Improving a VH/VL Binder Against a Flavobacteriales Arsenate Reductase, One Mutant at a Time

The target is an arsenate reductase of the glutaredoxin type from Flavobacteriales, and the chain shown may be a single domain of it. Enzymes of this kind reduce arsenate to arsenite.

Target sequence: MIQIYHNPKCSKSRCALEHLKNTDKEYEVIDYLKKGVTTDELKSLLNKLQMQPIDLVRTKEAIWKELYQGKTLTDEEVIAAMVAHPQLIQRPIVVEGDKARIER

The binder is an antibody Fv, a VH paired with a VL.

Starting design: VH: QVQLVQSGAEVKKPGSSVKVSCKASGYTEDIPYINWVRQAPGQGLEWMGRVDPDGSGTDYAEKFKKRVTITADKSTSTAYMELSSLRSEDTAVYYCARFARGPFYGDYWGQGTLVTVSS VL: EIVLTQSPDFQSVTPKEKVTITCSANSAVFFVYWYQQKPDQSPKLWVHGNTNLASGVPSRFSGSGSGTDFTLTINSLEAEDAATYYCHHPFNGGATFGGGTKVEIK

Predicted structure:
Amino acid sequence: MIQIYHNPKCSKSRCALEHLKNTDKEYEVIDYLKKGVTTDELKSLLNKLQMQPIDLVRTKEAIWKELYQGKTLTDEEVIAAMVAHPQLIQRPIVVEGDKARIER
Amino acid sequence: QVQLVQSGAEVKKPGSSVKVSCKASGYTEDIPYINWVRQAPGQGLEWMGRVDPDGSGTDYAEKFKKRVTITADKSTSTAYMELSSLRSEDTAVYYCARFARGPFYGDYWGQGTLVTVSS
Amino acid sequence: EIVLTQSPDFQSVTPKEKVTITCSANSAVFFVYWYQQKPDQSPKLWVHGNTNLASGVPSRFSGSGSGTDFTLTINSLEAEDAATYYCHHPFNGGATFGGGTKVEIK
């Protein structure tokens, strides 16, 4: 089962979803902006991606610049920021088994 | 393949400034911050600061904040680190680096630039 | 401020014996990275994501730990392993390195 963390307003996310539709593999679309993500879910994604929390953040978002830019943040604080503001999460994220990737 | 090439060694007098360049080749637009790290003879690695490759954001270590200026020129794919008011304890090898960012980005270091500060 | 403290600063170790290097953070961190550096060379990524050996790193190396305490182990020291090892943690607003552990062959 493949999972895609999808933002319909993002062209890269739409492109990745269309690619999945053209495969024979089963997939699930996760609307993370509406559903949100839990701390444990985000930690699982980071482990599968092999990324530090700050590398998963869309740091050019207005909310990031307003609340967090220029501050020293622990990994826990960065994770909490993405949980509080899911639009901060890089997308799309495609998860297959114990691995994940960001389609760019 | 990303490669970071730094400017050559420099000998400077106390009180002067040095500007080290770091040119990236093979760079993609997804490359994160360019970092500057120094190492005095026989000493450890010391992070100095970083710059967004498009020049839009910088962060500095508190120790260097008042003496270092880090910039980037996206058109030439070059980052710069300028350290002012040099002292003898600033004698070090200065590295530019891109730190690893998951499986999509490798860890890349420049060859290092020796800056010697002597009277 | 996020600080990594390495121990020991220096080890002189008989060939084939075990080397243990520790890295302690002053607050919980998700990943640390380990670098190997030989004289007159740039640091090389050795372990990423706490436990994953970089390409070409011999299996005698292992990384472990979570939270605030991390370890790099060489289970049987070889001559080419003599080097200085650094732990490293990038974070928002910066990055930090441990003070380093120099490993020599006795």
């Amino acid at each position: 089962m493949i999972q895609i963390y999808h933002n319909p307003k993002c062209s890269k996310s739409r492109c990745a979803l269309e690619h999945l539709k053209n495969t024979d593999k089963e997939y699930e679309v996760i609307d993370y902006l509406k559903k949100g993500v839990t701390t444990d879910e985000l930690k699982s994604l980071l482990n599968k991606l092999q990324m530090q929390p700050i590398d998963l953040v869309r740091t050019k978002e207005a909310i990031w610049k307003e609340l967090y830019q220029g501050k020293t943040l622990t990994d826990e604080e960065v994770i909490a920021a993405m949980v509080a503001h899911p639009q901060l999460i890089q997308r799309p994220i495609v998860v297959e088994g114990d691995k994940a990737r960001i389609e760019r | 393949q990303v490669q970071l090439v730094q400017s050559g060694a420099e000998v400077k007098k106390p009180g002067s400034s040095v500007k080290v360049s770091c040119k990236a080749s093979g760079y993609t637009e997804d490359i994160p911050y360019i970092n500057w790290v120094r190492q005095a003879p026989g000493q450890g690695l010391e992070w100095m600061g970083r710059v967004d490759p498009d020049g839009s954001g910088t962060d500095y270590a508190e120790k260097f904040k008042k003496r270092v200026t880090i910039t980037a020129d996206k058109s030439t794919s070059t980052a710069y680190m300028e350290l002012s008011s040099l002292r003898s304890e600033d004698t070090a090898v200065y590295y530019c680096a891109r730190f690893a960012r998951g499986p999509f980005y490798g860890d890349y270091w420049g060859q290092g630039t020796l800056v010697t500060v002597s009277s | 401020e996020i600080v990594l403290t390495q121990s020991p600063d220096f080890q002189s170790v008989t060939p084939k014996e075990k080397v243990t290097i520790t890295c302690s953070a002053n607050s919980a961190v998700f990943f640390v990275y380990w670098y190997q550096q030989k004289p007159d060379q740039s640091p090389k990524l050795w372990v990423h994501g706490n436990t994953n050996l970089a390409s070409g790193v011999p299996s005698r190396f292992s990384g472990s730990g979570s939270g605030t305490d991390f370890t790099l182990t060489i289970n049987s020291l070889e001559a080419e392993d003599a080097a200085t090892y650094y732990c490293h943690h990038p974070f928002n607003g910066g990055a930090t390195f441990g003070g380093g552990t120099k490993v020599e062959i006795k």

Residues are numbered sequentially along each chain as shown. The site on the target combines helical residues, among them K43, L46, N47, P53, D55, W64 and D75, with two loop stretches, Q50 to Q52 and Q69 to L73. It offers greasy patches, exposed amides, several lysines and a few acids. In the starting design, VH D54 forms a salt bridge with target K60, and VH R101 forms one with target D55. VL F30 sits among K43, L46, N47, P53 and D75, while VL N92 reaches I54, W64, K71 and L73.

Every structure and every binding outcome below is computed from modelled complexes, not measured. Each mutant is built on the current lead, which at first is the starting design.

1. The first mutant combines VH F104Y, in CDR-H3, with VL P90T, in CDR-L3. For the F104Y and P90T variant, the predicted binding affinity holds steady, so the starting design remains the current lead. VH F104 packs against target R101. Tyrosine keeps that contact, and its side chain adds a hydrogen bond to the backbone of target A100. On the VL, P90 packs on Q52, whereas threonine makes only slight contact with Q52 and I54. VL H89 also gains a hydrogen bond to Q52. The gains and the lost packing may roughly cancel.

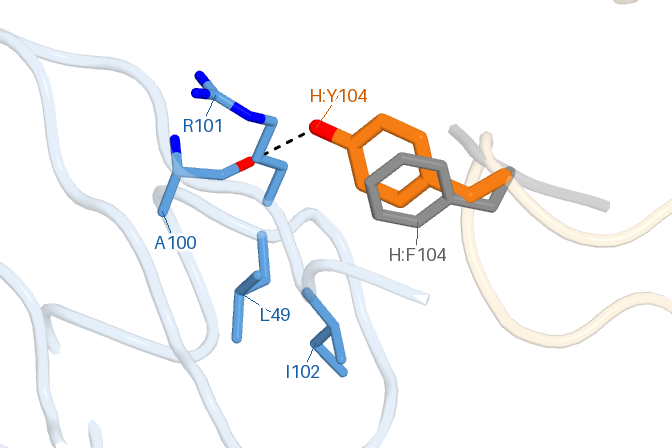
VH F104Y in close-up, with the old side chain in gray, the new one in orange and target residues L49, A100, R101 and I102 in blue. Only one of the repeated predictions is pictured each time, with dashes for its possible hydrogen bonds; the text goes by what most predictions agree on, which may be fewer bonds.

2. The next mutant carries two CDR-H3 mutations, VH A100R and VH G102I. It is through A100R and G102I that the binder is modified, and its predicted affinity for the target falls; the lead is unchanged. In the lead, A100 lies lightly against target D55, and G102 grazes L49, Q50 and M51. The model finds no pose for the mutant that it trusts, so the new contacts cannot be read. Both mutations put a much larger side chain where a small one sat, which may be hard to accommodate, but the pair cannot be separated.

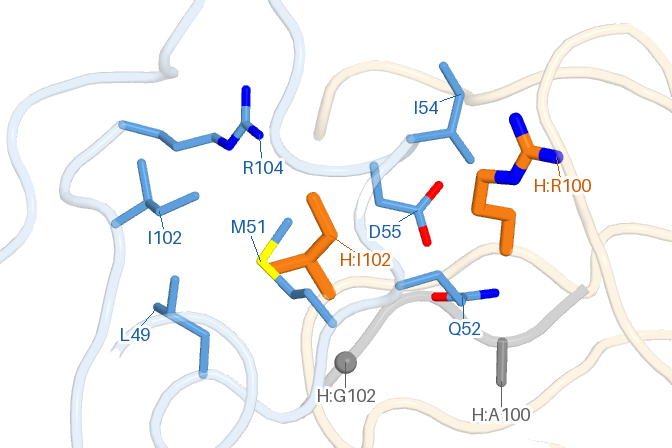
VH G102I and A100R, with the variant laid onto the earlier design's pose, near target residues L49, M51, Q52, I54, D55, I102 and R104.

3. Three mutations come together here: VH D54S in CDR-H2, VH G102S in CDR-H3 and VL F30Y in CDR-L1. The combination of D54S, G102S and F30Y weakens predicted binding, and the starting design stays in the lead. VH D54 holds the salt bridge with target K60, G102 sits lightly by L49, Q50 and M51, and VL F30 packs among K43, L46, N47, P53 and D75 while its backbone hydrogen-bonds to D75. No dependable pose emerges for the mutant. Serine has no charge to offer K60, a probable cost, though the other two mutations may matter as much.

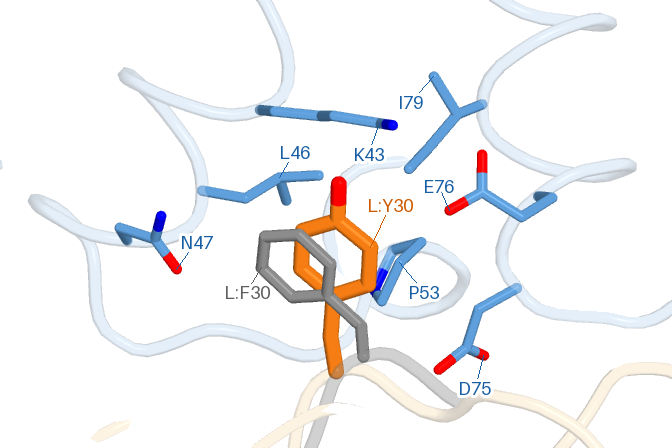
VL F30Y in close-up, with target residues K43, L46, N47, P53, D75, E76 and I79.

4. This mutant changes only the VL: G49N in CDR-L2, with N92I and G93Q in CDR-L3. Evaluated together, G49N, N92I and G93Q give a binder predicted to bind more weakly than the current lead, which is kept. G49 lightly touches target Q50, and G93 does the same to K71. N92 does more, packing on I54, W64 and L73 while its side chain hydrogen-bonds to the backbone of K71. The model again cannot place the variant reliably. Isoleucine's side chain cannot make N92's hydrogen bond, which plausibly hurts, but no single mutation can be blamed.

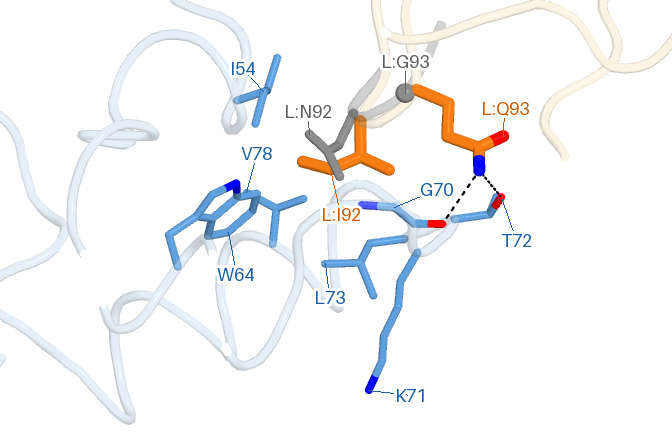
VL N92I and G93Q in close-up, with target residues I54, W64, G70, K71, T72, L73 and V78.

5. A single mutation follows, VH A100D in CDR-H3. By the model's reckoning, the A100D variant is a weaker binder than the current lead, and the starting design is retained. The alanine rests lightly near target D55; with aspartate there, no trustworthy pose is found. Setting one acid near another is probably unfavorable. Charge may not be the whole story, since arginine at this position also accompanied a predicted loss, although alongside G102I.

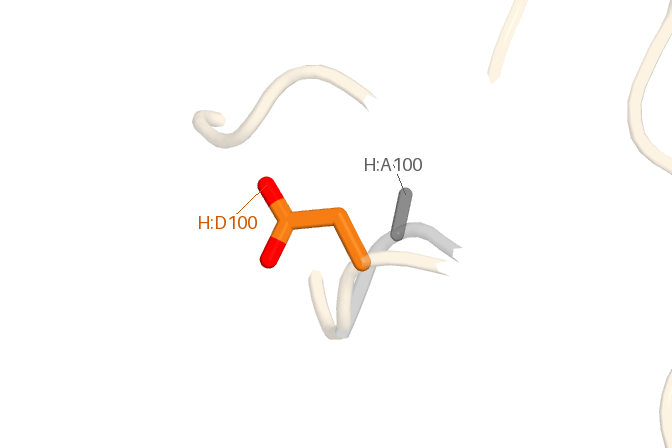
VH A100D, with the variant laid onto the earlier design's pose and no target residue close enough to be drawn.

6. Here VH F104G in CDR-H3 joins VL P90G and VL N92S in CDR-L3. Together, F104G, P90G and N92S leave the binder's predicted hold on the target tighter than before, and this mutant becomes the current lead. F104's packing on target R101 gives way to a backbone hydrogen bond from G104 to target R104, and VH Y105 now packs on R104. P90's packing on Q52 is replaced by a backbone hydrogen bond from G90 to the same residue. S92 keeps N92's packing on I54, W64 and L73, and its side chain hydrogen-bonds to the backbones of K71 and L73. Nearby, VL T51 gains hydrogen bonds to Q50 as VL N52 loses one. The new polar contacts probably help, but the credit cannot be divided among the three mutations.

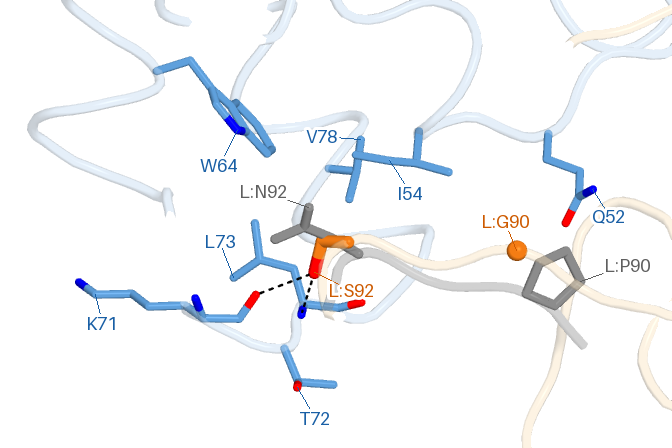
VL N92S and P90G in close-up, with target residues Q52, I54, W64, K71, T72, L73 and V78.

7. The next mutation, VL G90T, revisits CDR-L3 on its own. For the G90T variant, the modelled binding affinity holds steady, and the lead does not change. Threonine preserves the backbone hydrogen bond to target Q52 and adds packing on I54. That extra contact appears to be worth little overall.

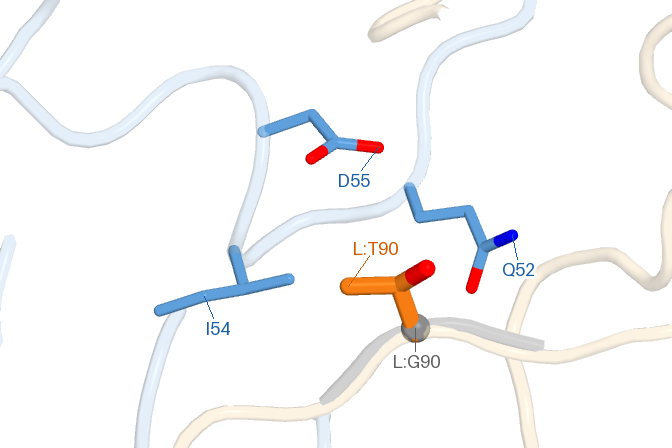
VL G90T in close-up, with target residues Q52, I54 and D55.

8. VL G93N, also in CDR-L3, is tested alone. It is through G93N that the binder is modified, and its predicted affinity for the target rises, making this mutant the current lead. G93 made only light contact with K71 and T72. The asparagine side chain hydrogen-bonds to T72 and to the backbone of G70, and packs on G70, K71 and T72. Elsewhere, the side chain of VL Y33 gains hydrogen bonds to D55 and the backbone of Q52, and F31 gains a backbone hydrogen bond to Q52. Some contacts disappear: VH P103 on Q50, VL H89 with Q52 and VL F91 on T72. A short polar side chain seems to suit this polar loop.

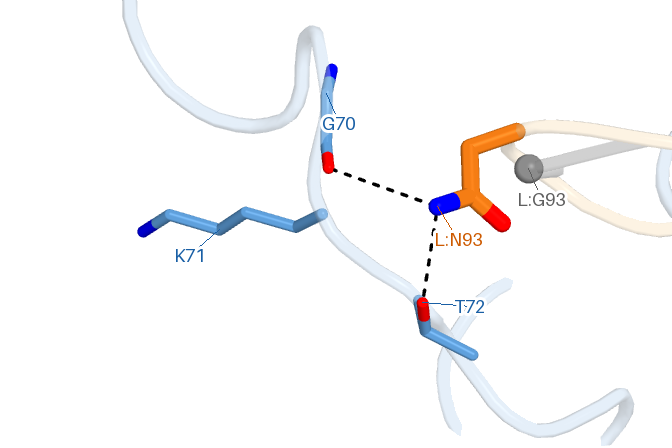
VL G93N in close-up, with target residues G70, K71 and T72.

9. VL A95S lies in CDR-L3, away from the target. A95S has no effect on predicted binding, and the lead stands. Neither alanine nor serine makes a lasting contact with the target. VL F91 regains packing on T72, but this brings no predicted gain. A small change outside the contact surface would be expected to matter little.

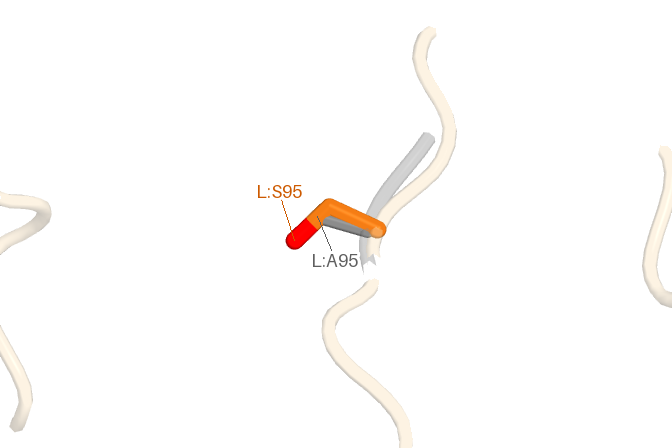
VL A95S in close-up, with no target residue close enough to be drawn.

10. VL F91G removes an aromatic side chain from CDR-L3. Evaluated alone, F91G gives a binder predicted to bind more weakly than the current lead, which is kept. F91 touches I54 and L73 only lightly, and glycine retains just a faint contact with I54. Its neighbors lose more: T51 its packing on Q50, S92 on W64 and N93 on G70. The phenylalanine's bulk may help keep those neighbors in place.

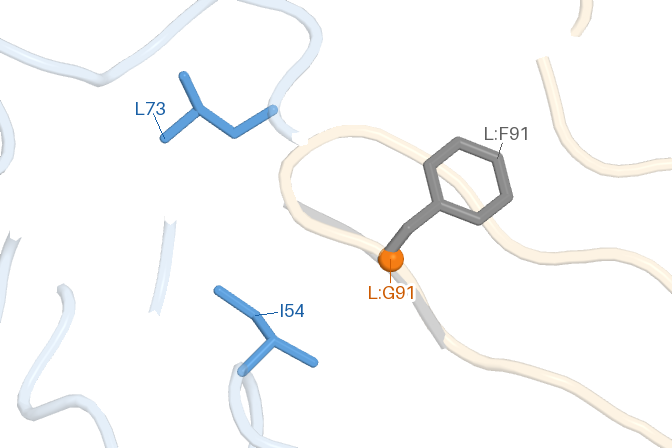
VL F91G in close-up, with target residues I54 and L73.

11. Two CDR-H3 mutations are paired, VH P103L and VH Y105H. By the model's reckoning, the P103L and Y105H variant is a weaker binder than the current lead, which is retained. P103 packs on M51, while leucine packs on Q50 instead. Y105 packs on target R104, and histidine has no steady contact. VH G104 loses its backbone hydrogen bond to R104, and VL F31 and Y33 lose theirs to Q52. Some contacts appear in exchange, including VL N52 to Q50. Losing the larger aromatic side chain beside R104 is a likely cost, but P103L may contribute too.

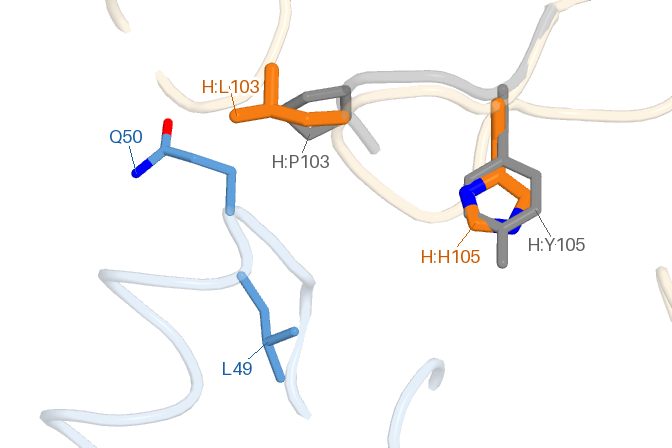
VH P103L and Y105H, with the old binder laid onto the new pose, near target residues L49 and Q50.

12. This mutant combines VH G102R, in CDR-H3, with VL Y33F, in CDR-L1. Together, G102R and Y33F leave the binder's predicted hold on the target far looser than the current lead's, and neither is carried forward. R102 packs on M51 but brings its positive charge close to target R104. F33 still packs on Q52 but loses the tyrosine's hydrogen bonds to D55 and the backbone of Q52. VH G104 and Y105 also lose their contacts with R104. A new salt bridge from VH R101 to D55 does not make up the difference. Like charges and a missing hydroxyl both plausibly hurt, in unknown proportion.

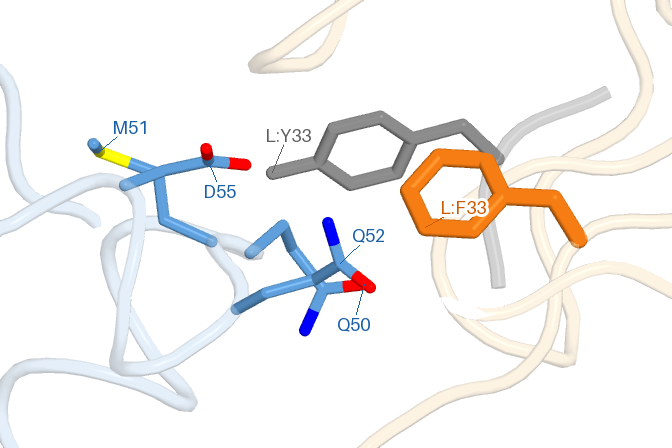
VL Y33F in close-up, with target residues Q50, M51, Q52 and D55.

13. VL G49S makes a small change in CDR-L2. For the G49S variant, the predicted binding affinity declines, and the lead is unchanged. G49 only brushes Q50, whereas serine packs on it and its side chain hydrogen-bonds to the Q50 backbone. Meanwhile, VH G104 loses its backbone hydrogen bond to R104, and VL F31 loses one to Q52. Other contacts are gained, so the tally does not clearly explain the decline.

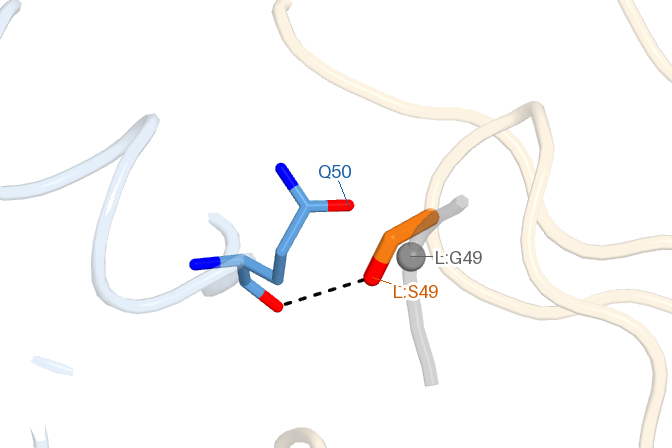
VL G49S in close-up, with target residue Q50.

14. VL F30I replaces an aromatic residue in CDR-L1. It is through F30I that the binder is modified, and its predicted affinity for the target falls, so the lead stays put. F30 packs on K43, L46, P53 and I79. Isoleucine keeps P53 and I79, adds D75 and preserves the backbone hydrogen bond to D75, but gives up K43 and L46. The smaller side chain probably covers this patch less well.

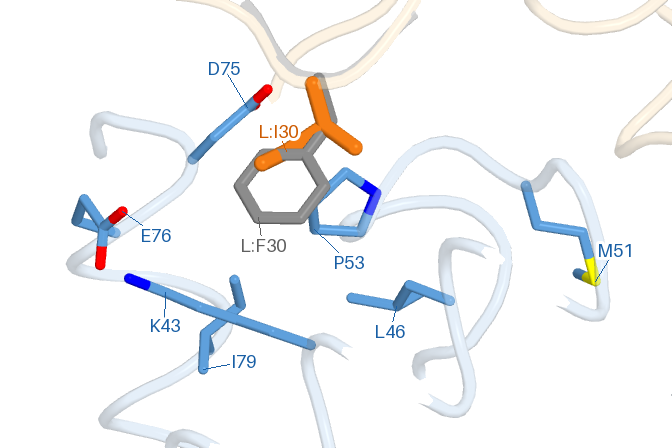
VL F30I in close-up, with target residues K43, L46, M51, P53, D75, E76 and I79.

15. The last mutant pairs VH G55D, in CDR-H2, with VL F31M, in CDR-L1. The combination of G55D and F31M improves predicted binding and is carried forward. VH G55 had no steady contact, but aspartate forms a salt bridge with target K65. F31 packed on N47, Q50 and M51, with a backbone hydrogen bond to Q52; M31 gives up that bond and N47 but packs on Q50, M51 and Q52. VL F30 now reaches N47 and D75, and F91 packs on T72. The new pairing of opposite charges is a likely help, though F31M's share is unknown.

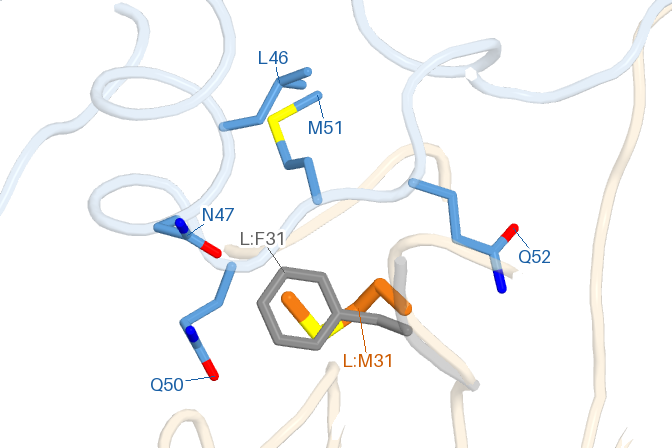
VL F31M in close-up, with target residues L46, N47, Q50, M51 and Q52.

This last mutant is the overall best, predicted to bind far better than the starting design. It carries VH G55D and F104G, and VL F31M, P90G, N92S and G93N.

Final design: VH: QVQLVQSGAEVKKPGSSVKVSCKASGYTEDIPYINWVRQAPGQGLEWMGRVDPDDSGTDYAEKFKKRVTITADKSTSTAYMELSSLRSEDTAVYYCARFARGPGYGDYWGQGTLVTVSS VL: EIVLTQSPDFQSVTPKEKVTITCSANSAVFMVYWYQQKPDQSPKLWVHGNTNLASGVPSRFSGSGSGTDFTLTINSLEAEDAATYYCHHGFSNGATFGGGTKVEIK

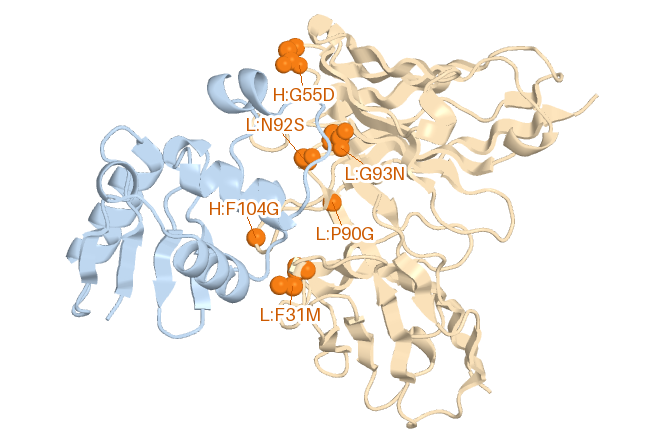
The whole final complex, with the target in pale blue, the binder in pale orange and the side chains that differ from the start shown as orange spheres.

What does this target want from a binder? On the VH side, the predictions favor acids facing its basic residues. In the final model, D52 and D54 pair with K60, D55 with K65, and D30 with K12 and R104. The evidence for D54 and D55 comes from combined mutations, so their individual worth is unproven. In CDR-H3, the predictions favor keeping A100 small: aspartate alone was unfavorable, and arginine fared poorly in company. G102 is also best left alone, since isoleucine, serine and arginine all appeared in weaker combinations. Y105 is worth keeping for its packing on R104, though histidine was tested only alongside P103L. Position 104 accepted tyrosine without a predicted loss, and glycine was part of an improvement.

On the VL side, F30 should stay a large, nonpolar aromatic over the patch around L46 and P53. Isoleucine alone was weaker, and tyrosine was part of a weaker combination. Y33 appears valuable for its hydroxyl, with the caution that phenylalanine was tested only beside G102R. Position 31 suits a nonpolar side chain, either phenylalanine or methionine, against Q50 and M51. G49 is best left as glycine, and F91 should keep its aromatic bulk.

The loop from G70 to L73 favors short polar side chains: N93 has support from a mutation tested alone, while S92 improved only in company. Position 90 tolerates threonine or glycine, and position 95 offers little leverage. Above all, the predictions advise against placing positive charge near R104, negative charge near D55 from VH position 100, or extra bulk where a glycine already fits.